Biochemist: The target is a type II toxin-antitoxin system RelE/ParE family toxin from Planctomycetota.

Target sequence: MARLIWTAKALADLERLLQFIEKDAPVAARRFAQRVFDRVEQLQQFPHLGGFVAEDDLRRYREILQGSYRLIYRVEGETIYIVAVHHAARLLDVTDLD

Starting nanobody, numbered sequentially along the chain: EVQLVESGGGTVQPGGSLRLSCEVSGTTVGDKMVGWDRQAPGKQRELVATILGGGFTYYADSVKGRFAISRDKDKNTVYLEMNNLKPEDTAVYYCDVKHPDPESDLLINSWGQGTQVTVSS

Folding the sequences together gives this model.
């Protein structure tokens, strides 16, 4: 299985999102957190599961969907870096990513 | 320097209970992502439970409903309460903390030496 590292931005994205969901739907927030970690574990077994993000002409970043959100990541060797959690309806600025 | 020391492991019969502790120095556990992994002989290390900085918890399906993760900011300690233990829970359990790297936007993953849990008759 691949090694997994979160960037500080990605973890902050996830926590901000969970706080937003929890305000109106605490059970949904817990379920969303559970599904995100399940998806991240799946990436450790299948690092190339996600396709390349369309906003990234250099084909450095990949994505997988969880609900309305994209888990943005990159693979270097045997390590996966989770670099952002981003709303699927919004344009991603890859220049701000690690 | 961040250091983590796990304790509380031991041998129990199936159905038994244990409480693991992880004392942390060099960083604070109350505002960071902390968790427990385990590794059984001949198997890959797997995530067991984690708490995010904001308090949300995750549990692997194999332990959900039986294990509970918690932390105590006054003692800077992370706990794993393990109930209804099964032989397949036999492993070395490692506690970890993800803390800021001052040189990058990455988080540093620090963990301890592990504590052995054995579930056998």
């Amino acid at each position: 299985m691949a090694r997994l590292i979160w960037t500080a931005k990605a973890l902050a994205d996830l926590e901000r999102l969970l706080q937003f969901i929890e305000k109106d739907a605490p059970v949904a927030a817990r379920r969303f957190a559970q599904r995100v970690f399940d998806r991240v574990e799946q990436l450790q077994q299948f690092p190339h599961l996600g396709g390349f993000v369309a906003e990234d002409d250099l084909r450095r970043y990949r994505e997988i969907l969880q609900g309305s959100y994209r888990l943005i990541y990159r693979v270097e060797g045997e390590t996966i870096y989770i670099v952002a959690v981003h709303h699927a309806a919004r344009l991603l600025d890859v220049t701000d990513l690690d | 320097e961040v250091q983590l020391v796990e304790s509380g492991g031991g041998t129990v019969q199936p159905g038994g209970s244990l409480r693991l502790s992880c004392e942390v120095s060099g960083t604070t556990v109350g505002d960071k992502m902390v968790g427990w992994d385990r590794q059984a002989p001949g198997k890959q290390r797997e995530l067991v439970a984690t708490i995010l900085g904001g308090g949300f918890t995750y549990y692997a399906d194999s332990v959900k409903g039986r294990f509970a993760i918690s932390r105590d900011k006054d003692k800077n300690t992370v706990y794993l309460e393990m109930n209804n233990l099964k032989p397949e829970d036999t492993a070395v359990y490692y506690c970890d903390v993800k803390h800021p790297d001052p040189e990058s936007d990455l988080l540093i993953n620090s963990w301890g030496q592990g504590t052995q849990v054995t579930v056998s008759s």

Structural biologist: All structures and binding outcomes here are computational predictions, and none has been measured.

Biochemist: What does V34->A/G53->P do to the nanobody?

Structural biologist: V34 in CDR1 has no lasting contact with the toxin, while G53 in CDR2 hydrogen-bonds through its backbone to toxin E15. Predicted affinity is much higher, and this becomes the working design. P53 trades that bond for packing against toxin L11 and E15, and binder M33 now reaches toxin W6. Proline may stiffen the loop while adding nonpolar surface, though A34 could help indirectly.

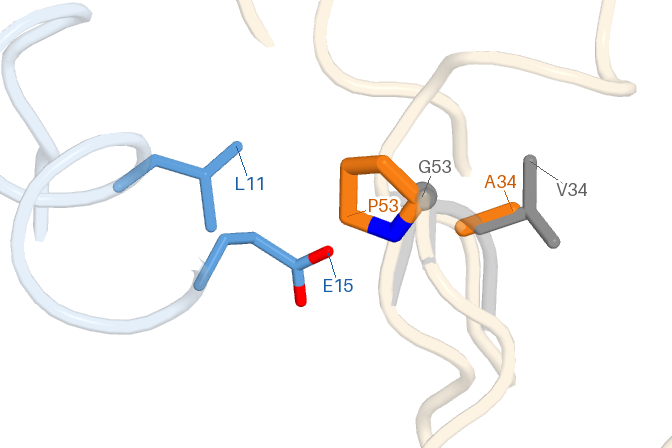
G53->P and V34->A near toxin L11 and E15, with old side chains gray, new ones orange and target residues blue. Here and below, any dashes link polar atoms that lie close in one sampled model; some don't hold up in repeat predictions, and the text doesn't count them.

Biochemist: What about T50->R/L106->W?

Structural biologist: T50 in CDR2 touches toxin F37, and L106 in CDR3 rests on toxin I5 and Y81. The candidate is far inferior by the score. No reliable binding mode emerges, perhaps because one or both larger side chains crowd these nonpolar patches.

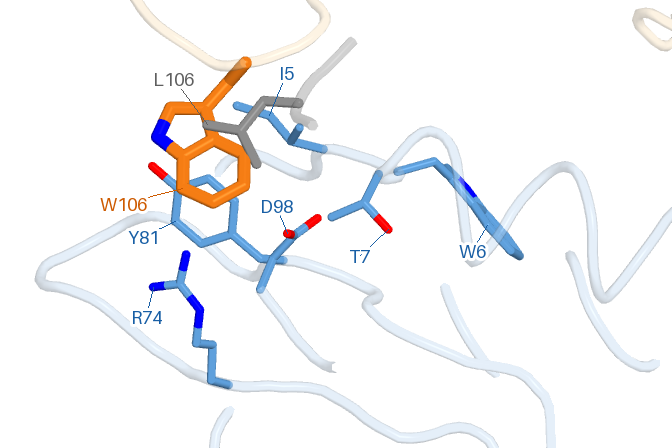
L106->W beside toxin I5, W6, Y81 and D98.

Biochemist: And P53->G/D105->N?

Structural biologist: P53 contacts toxin L11 and E15. D105 in CDR3 pairs backbones with toxin A8, hydrogen-bonds to the K9 backbone and touches D98. The predicted effect is negative. G53 recovers its bond to E15, but binder M33 loses toxin W6. N105 keeps the A8 pairing and exchanges the K9 bond for one to D98. This fits a benefit from proline, although N105 may share the blame.

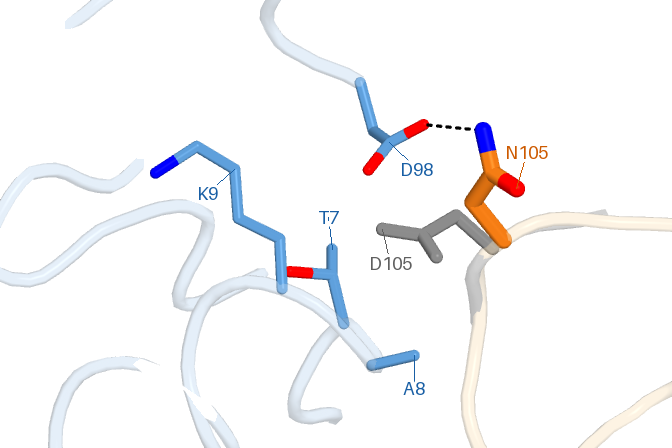
D105->N among toxin T7, A8, K9 and D98.

Biochemist: How does F56->V/D105->G fare?

Structural biologist: F56 in CDR2 lies across toxin L18, E22, A29 and R30, while D105 holds the toxin's A8 and K9. Predicted affinity is much lower, and the docking is uncertain. Valine probably covers less of that helical surface, and glycine may loosen CDR3.

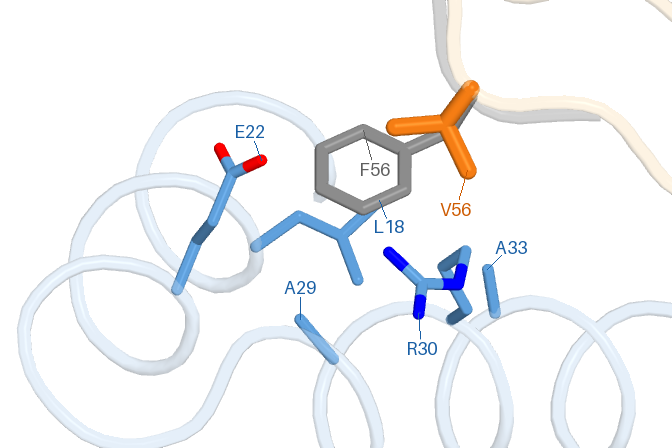
F56->V laid onto the earlier design's pose, with toxin L18, E22, A29 and R30.

Biochemist: What happens with L52->F/Y59->W?

Structural biologist: In CDR2, L52 contacts toxin L14 and F37, and the Y59 backbone bonds to toxin Q34. This is inferior by the score. F52 additionally reaches toxin L11, E15 and L18, while W59 touches R30 and gives up the Q34 bond. Binder G55 and F56 gain backbone bonds to E15, but M33, P53 and F56 lose some packing. The bulkier rings seem to rearrange the interface without improving its fit.

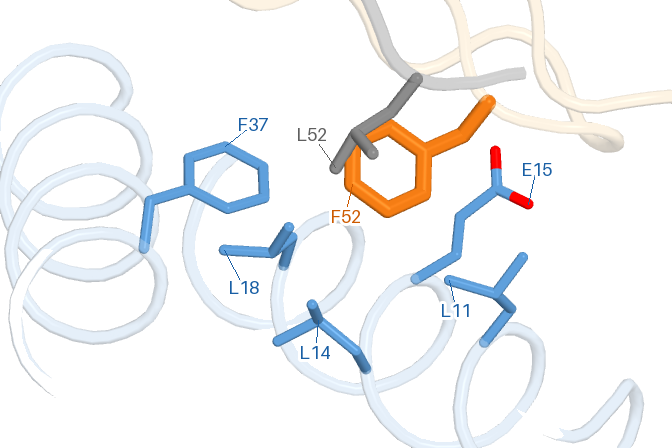
L52->F among toxin L11, L14, E15, L18 and F37.

Biochemist: Suppose we take F56->D/L106->D.

Structural biologist: F56 covers the patch around toxin L18 and A29, and L106 meets toxin I5 and Y81. The predicted effect is strongly negative, with no dependable complex. Burying carboxylates on largely nonpolar surfaces is probably costly, and toxin E22 could repel D56.

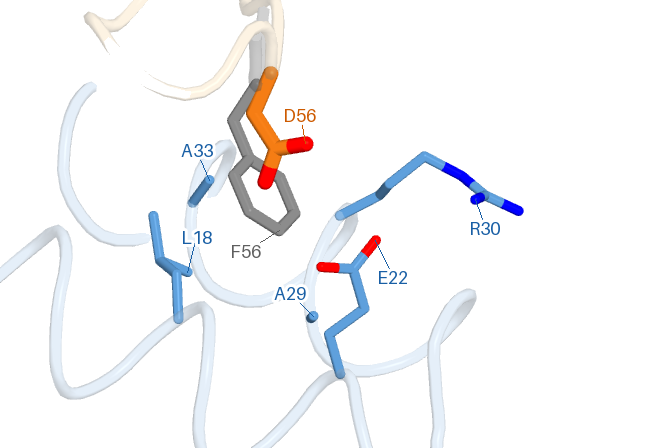
F56->D laid onto the earlier design's pose, near toxin L18, E22 and A29.

Biochemist: What of G54->F/D105->E?

Structural biologist: G54 in CDR2 makes a backbone bond to toxin E15, and D105 bonds to the backbones of toxin A8 and K9. Predicted affinity is far lower. F54 keeps the E15 bond and lies against E15 and Q19, while E105 retains the A8 pairing but loses K9. Binder L52 also lets go of toxin L14, and binder Y58 of toxin E41. Glutamate may be too long here, or the ring poorly matched to polar neighbors.

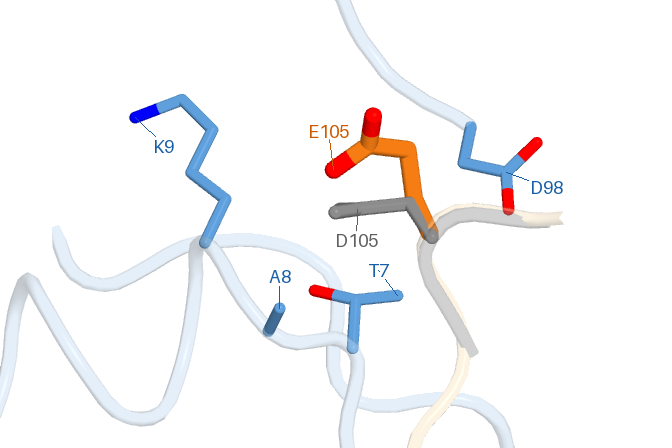
D105->E beside toxin T7, A8, K9 and D98.

Biochemist: And changing the neighbors together, P53->Y/G54->K?

Structural biologist: P53 sits against toxin L11 and E15, and G54 bonds to E15. By the score, this candidate is greatly inferior. Its placement is unresolved. Lysine should complement E15, so I suspect the bulky tyrosine replacing proline, but the pair cannot be separated.

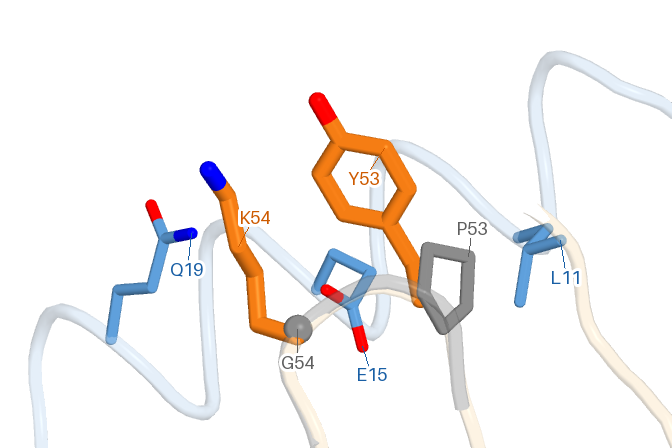
P53->Y and G54->K laid onto the earlier design's pose, with toxin L11, E15 and Q19.

Biochemist: Where does G54->E/F56->L lead?

Structural biologist: G54 engages toxin E15, and F56 spans the toxin helices at L18 and A29. The predicted effect is heavily negative, leaving no trustworthy arrangement. E54 would put like charges together at E15, and leucine may not replace the broad aromatic face.

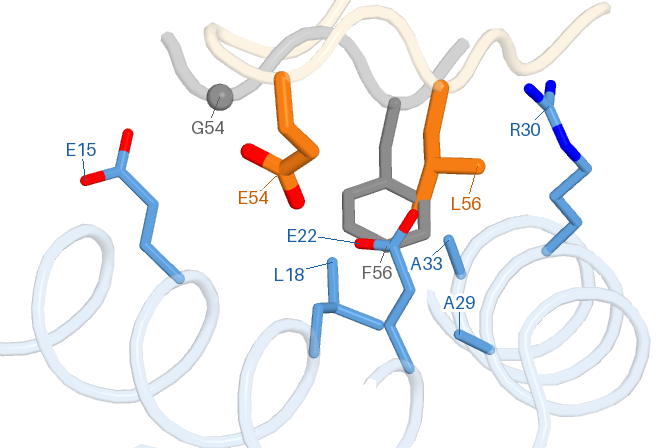
G54->E and F56->L near toxin E15, L18, E22 and A29.

Biochemist: How about Y58->N/L106->S?

Structural biologist: Y58 in CDR2 leans on toxin Q34 and F37 and hydrogen-bonds to D38 and E41. L106 covers toxin I5 and Y81. Predicted affinity is sharply lower, and the model cannot place the nanobody with confidence. Both replacements are smaller and polar, so they probably surrender packing, and asparagine lacks tyrosine's reach.

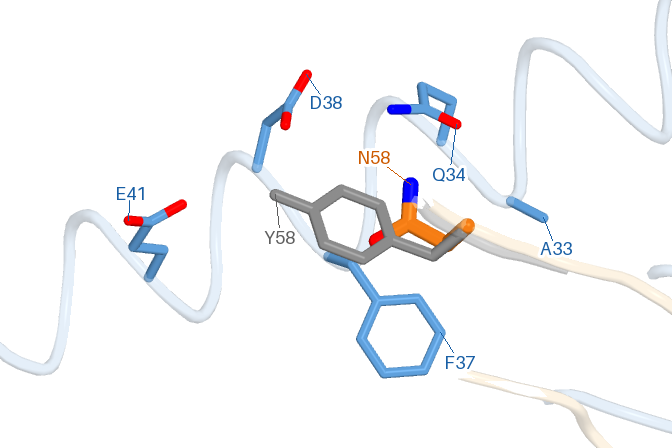
Y58->N laid onto the earlier design's pose, with toxin Q34, F37, D38 and E41.

Biochemist: What does Y59->I/L107->A give?

Structural biologist: Y59 has its backbone bond to toxin Q34. L107 in CDR3 pairs backbones with toxin W6 and nestles among W6, T7, A8 and L11. The result is markedly inferior by the score, without a convincing complex. Alanine would likely leave a gap there, while branched isoleucine might shift the CDR2 backbone.

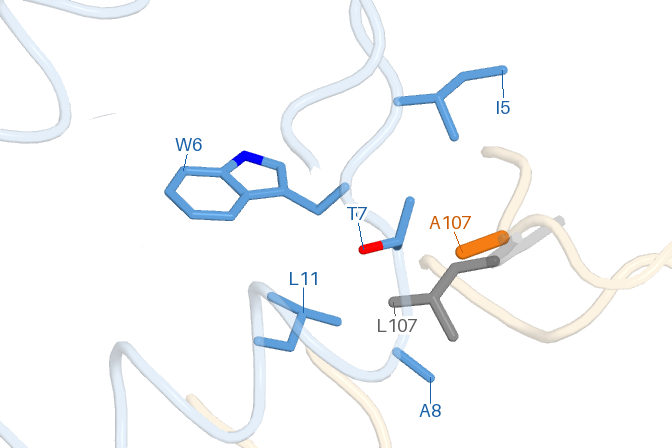
L107->A beside toxin W6, T7, A8 and L11.

Biochemist: And P53->G/G54->D?

Structural biologist: Both original residues meet toxin E15, and P53 also touches L11. The predicted effect is severely negative, and the binding geometry is undefined. Losing proline may relax the loop, and aspartate, like glutamate earlier, would face the negative charge of E15.

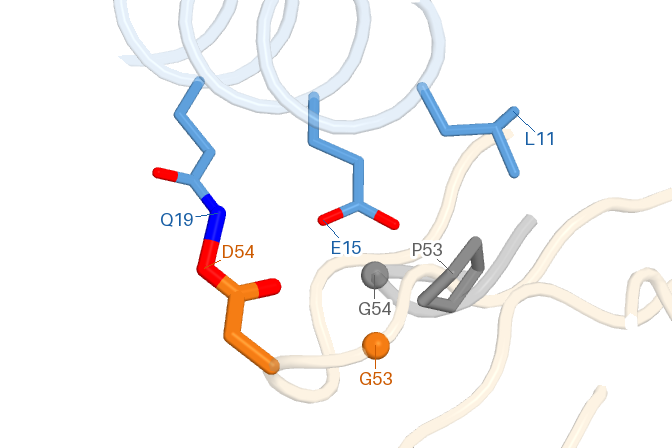
P53->G and G54->D near toxin L11, E15 and Q19.

Biochemist: What comes of L107->Y/N109->M?

Structural biologist: L107 fills the space by toxin W6 and L11, whereas N109 in CDR3 only grazes toxin L4. Predicted affinity is much lower, with no settled orientation. Given how peripheral N109 is, an oversized tyrosine is the likelier cause.

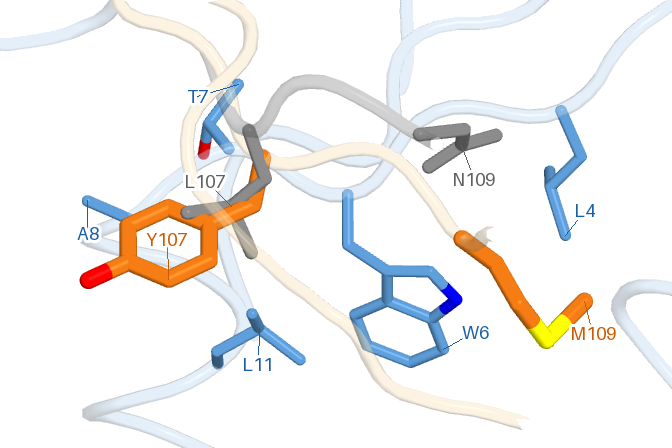
L107->Y and N109->M beside toxin L4, W6, A8 and L11.

Biochemist: Take Y59->V/L107->I.

Structural biologist: Y59 bonds to toxin Q34 and L107 to toxin W6, with the leucine side chain reaching L11. This is far inferior by the score, and no credible complex forms in the model. Isoleucine matches leucine's size, so branching next to the backbone may matter, at either mutated position.

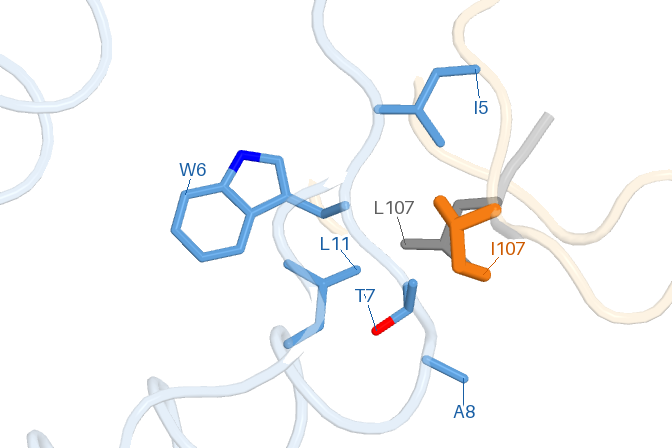
L107->I among toxin W6, T7, A8 and L11.

Biochemist: What about L52->V/Y58->H?

Structural biologist: Both residues contact toxin F37. L52 also meets L14, and Y58 bonds to D38 and E41. The predicted effect is strongly negative, and the docking is unreliable. Shorter side chains may uncover F37 and fall short of those toxin carboxylates.

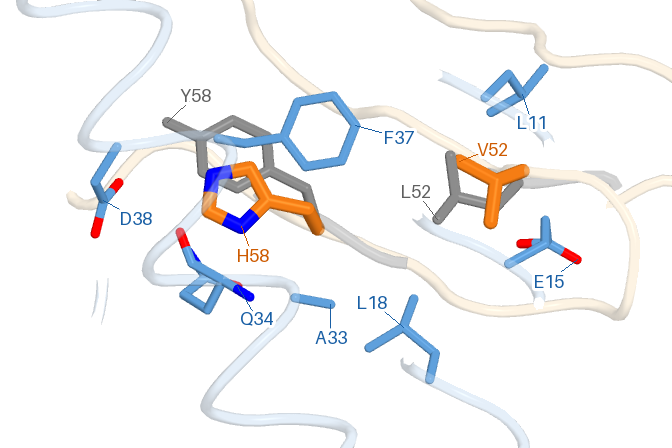
L52->V and Y58->H laid onto the earlier design's pose, with toxin L11, Q34, F37 and D38.

Biochemist: How does M33->R/N109->T do?

Structural biologist: M33 in CDR1 lies among toxin W6, L11 and F37, and N109 brushes toxin L4. Predicted affinity is far lower, with no clear bound position. Arginine would probably bury a charge in a hydrophobic cluster.

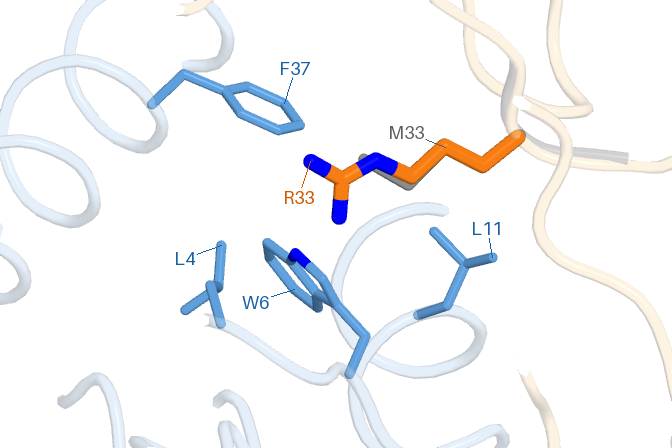
M33->R laid onto the earlier design's pose, with toxin L4, W6, L11 and F37.

Biochemist: And G54->R/E103->N?

Structural biologist: G54 offers toxin E15 its backbone bond, while E103 in CDR3 has no persistent toxin contact. The candidate is superior by the score and becomes the working design. R54 preserves the bond, rests against E15 and hydrogen-bonds to toxin Q19, although binder Y58 loses its bond to toxin E41. A long, positive side chain plausibly suits this acidic, polar spot. N103 still makes no regular contact, but removing its charge could contribute.

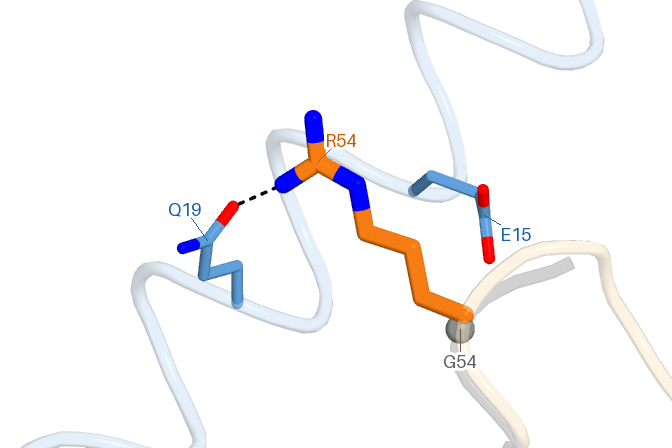
G54->R beside toxin E15 and Q19.

Biochemist: What does H99->Y/N109->T do?

Structural biologist: H99 in CDR3 has no consistent toxin contact, and N109 skims toxin L4. Predicted affinity is essentially unchanged, so the working design stays. Neither new residue engages the toxin steadily. The apparent tolerance of T109 points to R33 as the problem in their earlier pairing.

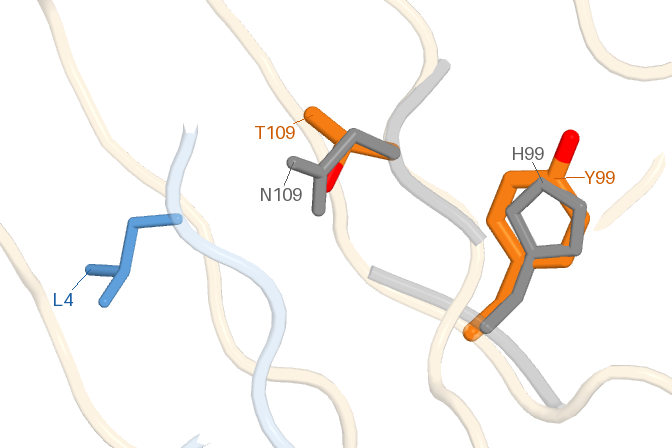
H99->Y and N109->T, with toxin L4.

Biochemist: Which design is best overall?

Structural biologist: The one carrying V34->A/G53->P/G54->R/E103->N. Its predicted affinity is much higher than the starting nanobody's, and its interface is modelled with confidence.

Final sequence: EVQLVESGGGTVQPGGSLRLSCEVSGTTVGDKMAGWDRQAPGKQRELVATILPRGFTYYADSVKGRFAISRDKDKNTVYLEMNNLKPEDTAVYYCDVKHPDPNSDLLINSWGQGTQVTVSS

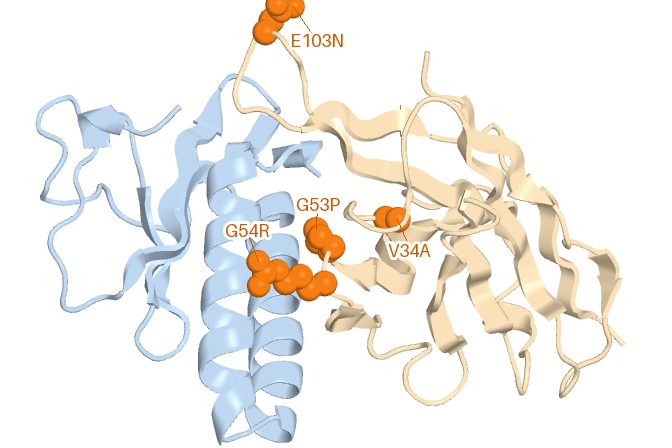
The final complex, with the target pale blue, the binder pale orange and side chains that differ from the start as orange spheres.

Biochemist: So what does this target want from a binder?

Structural biologist: The predictions favor nonpolar packing edged with hydrogen bonds. Binder M33, T50, L52 and Y58 gather around toxin F37, with the tyrosine also bonding to D38. F56 supplies a broad ring over toxin L18 and A29, and the Y59 backbone holds toxin Q34. Near toxin L11, E15 and Q19, the favored pair is a compact, rigid proline at binder position 53 and a positive arginine at 54.

In CDR3, they favor backbone pairing with toxin W6 and A8, a short aspartate at 105 bonding to toxin K9, and leucines at 106 and 107, against toxin I5 and Y81 and toxin W6 and L11 respectively. Binder positions 99 and 109 appear more tolerant.

They disfavor acidic residues facing toxin E15, charges on the hydrophobic patches, smaller replacements for binder F56 or Y58, and reshaping the contacting leucines. Since every candidate combines mutations, these preferences at individual positions remain inferences.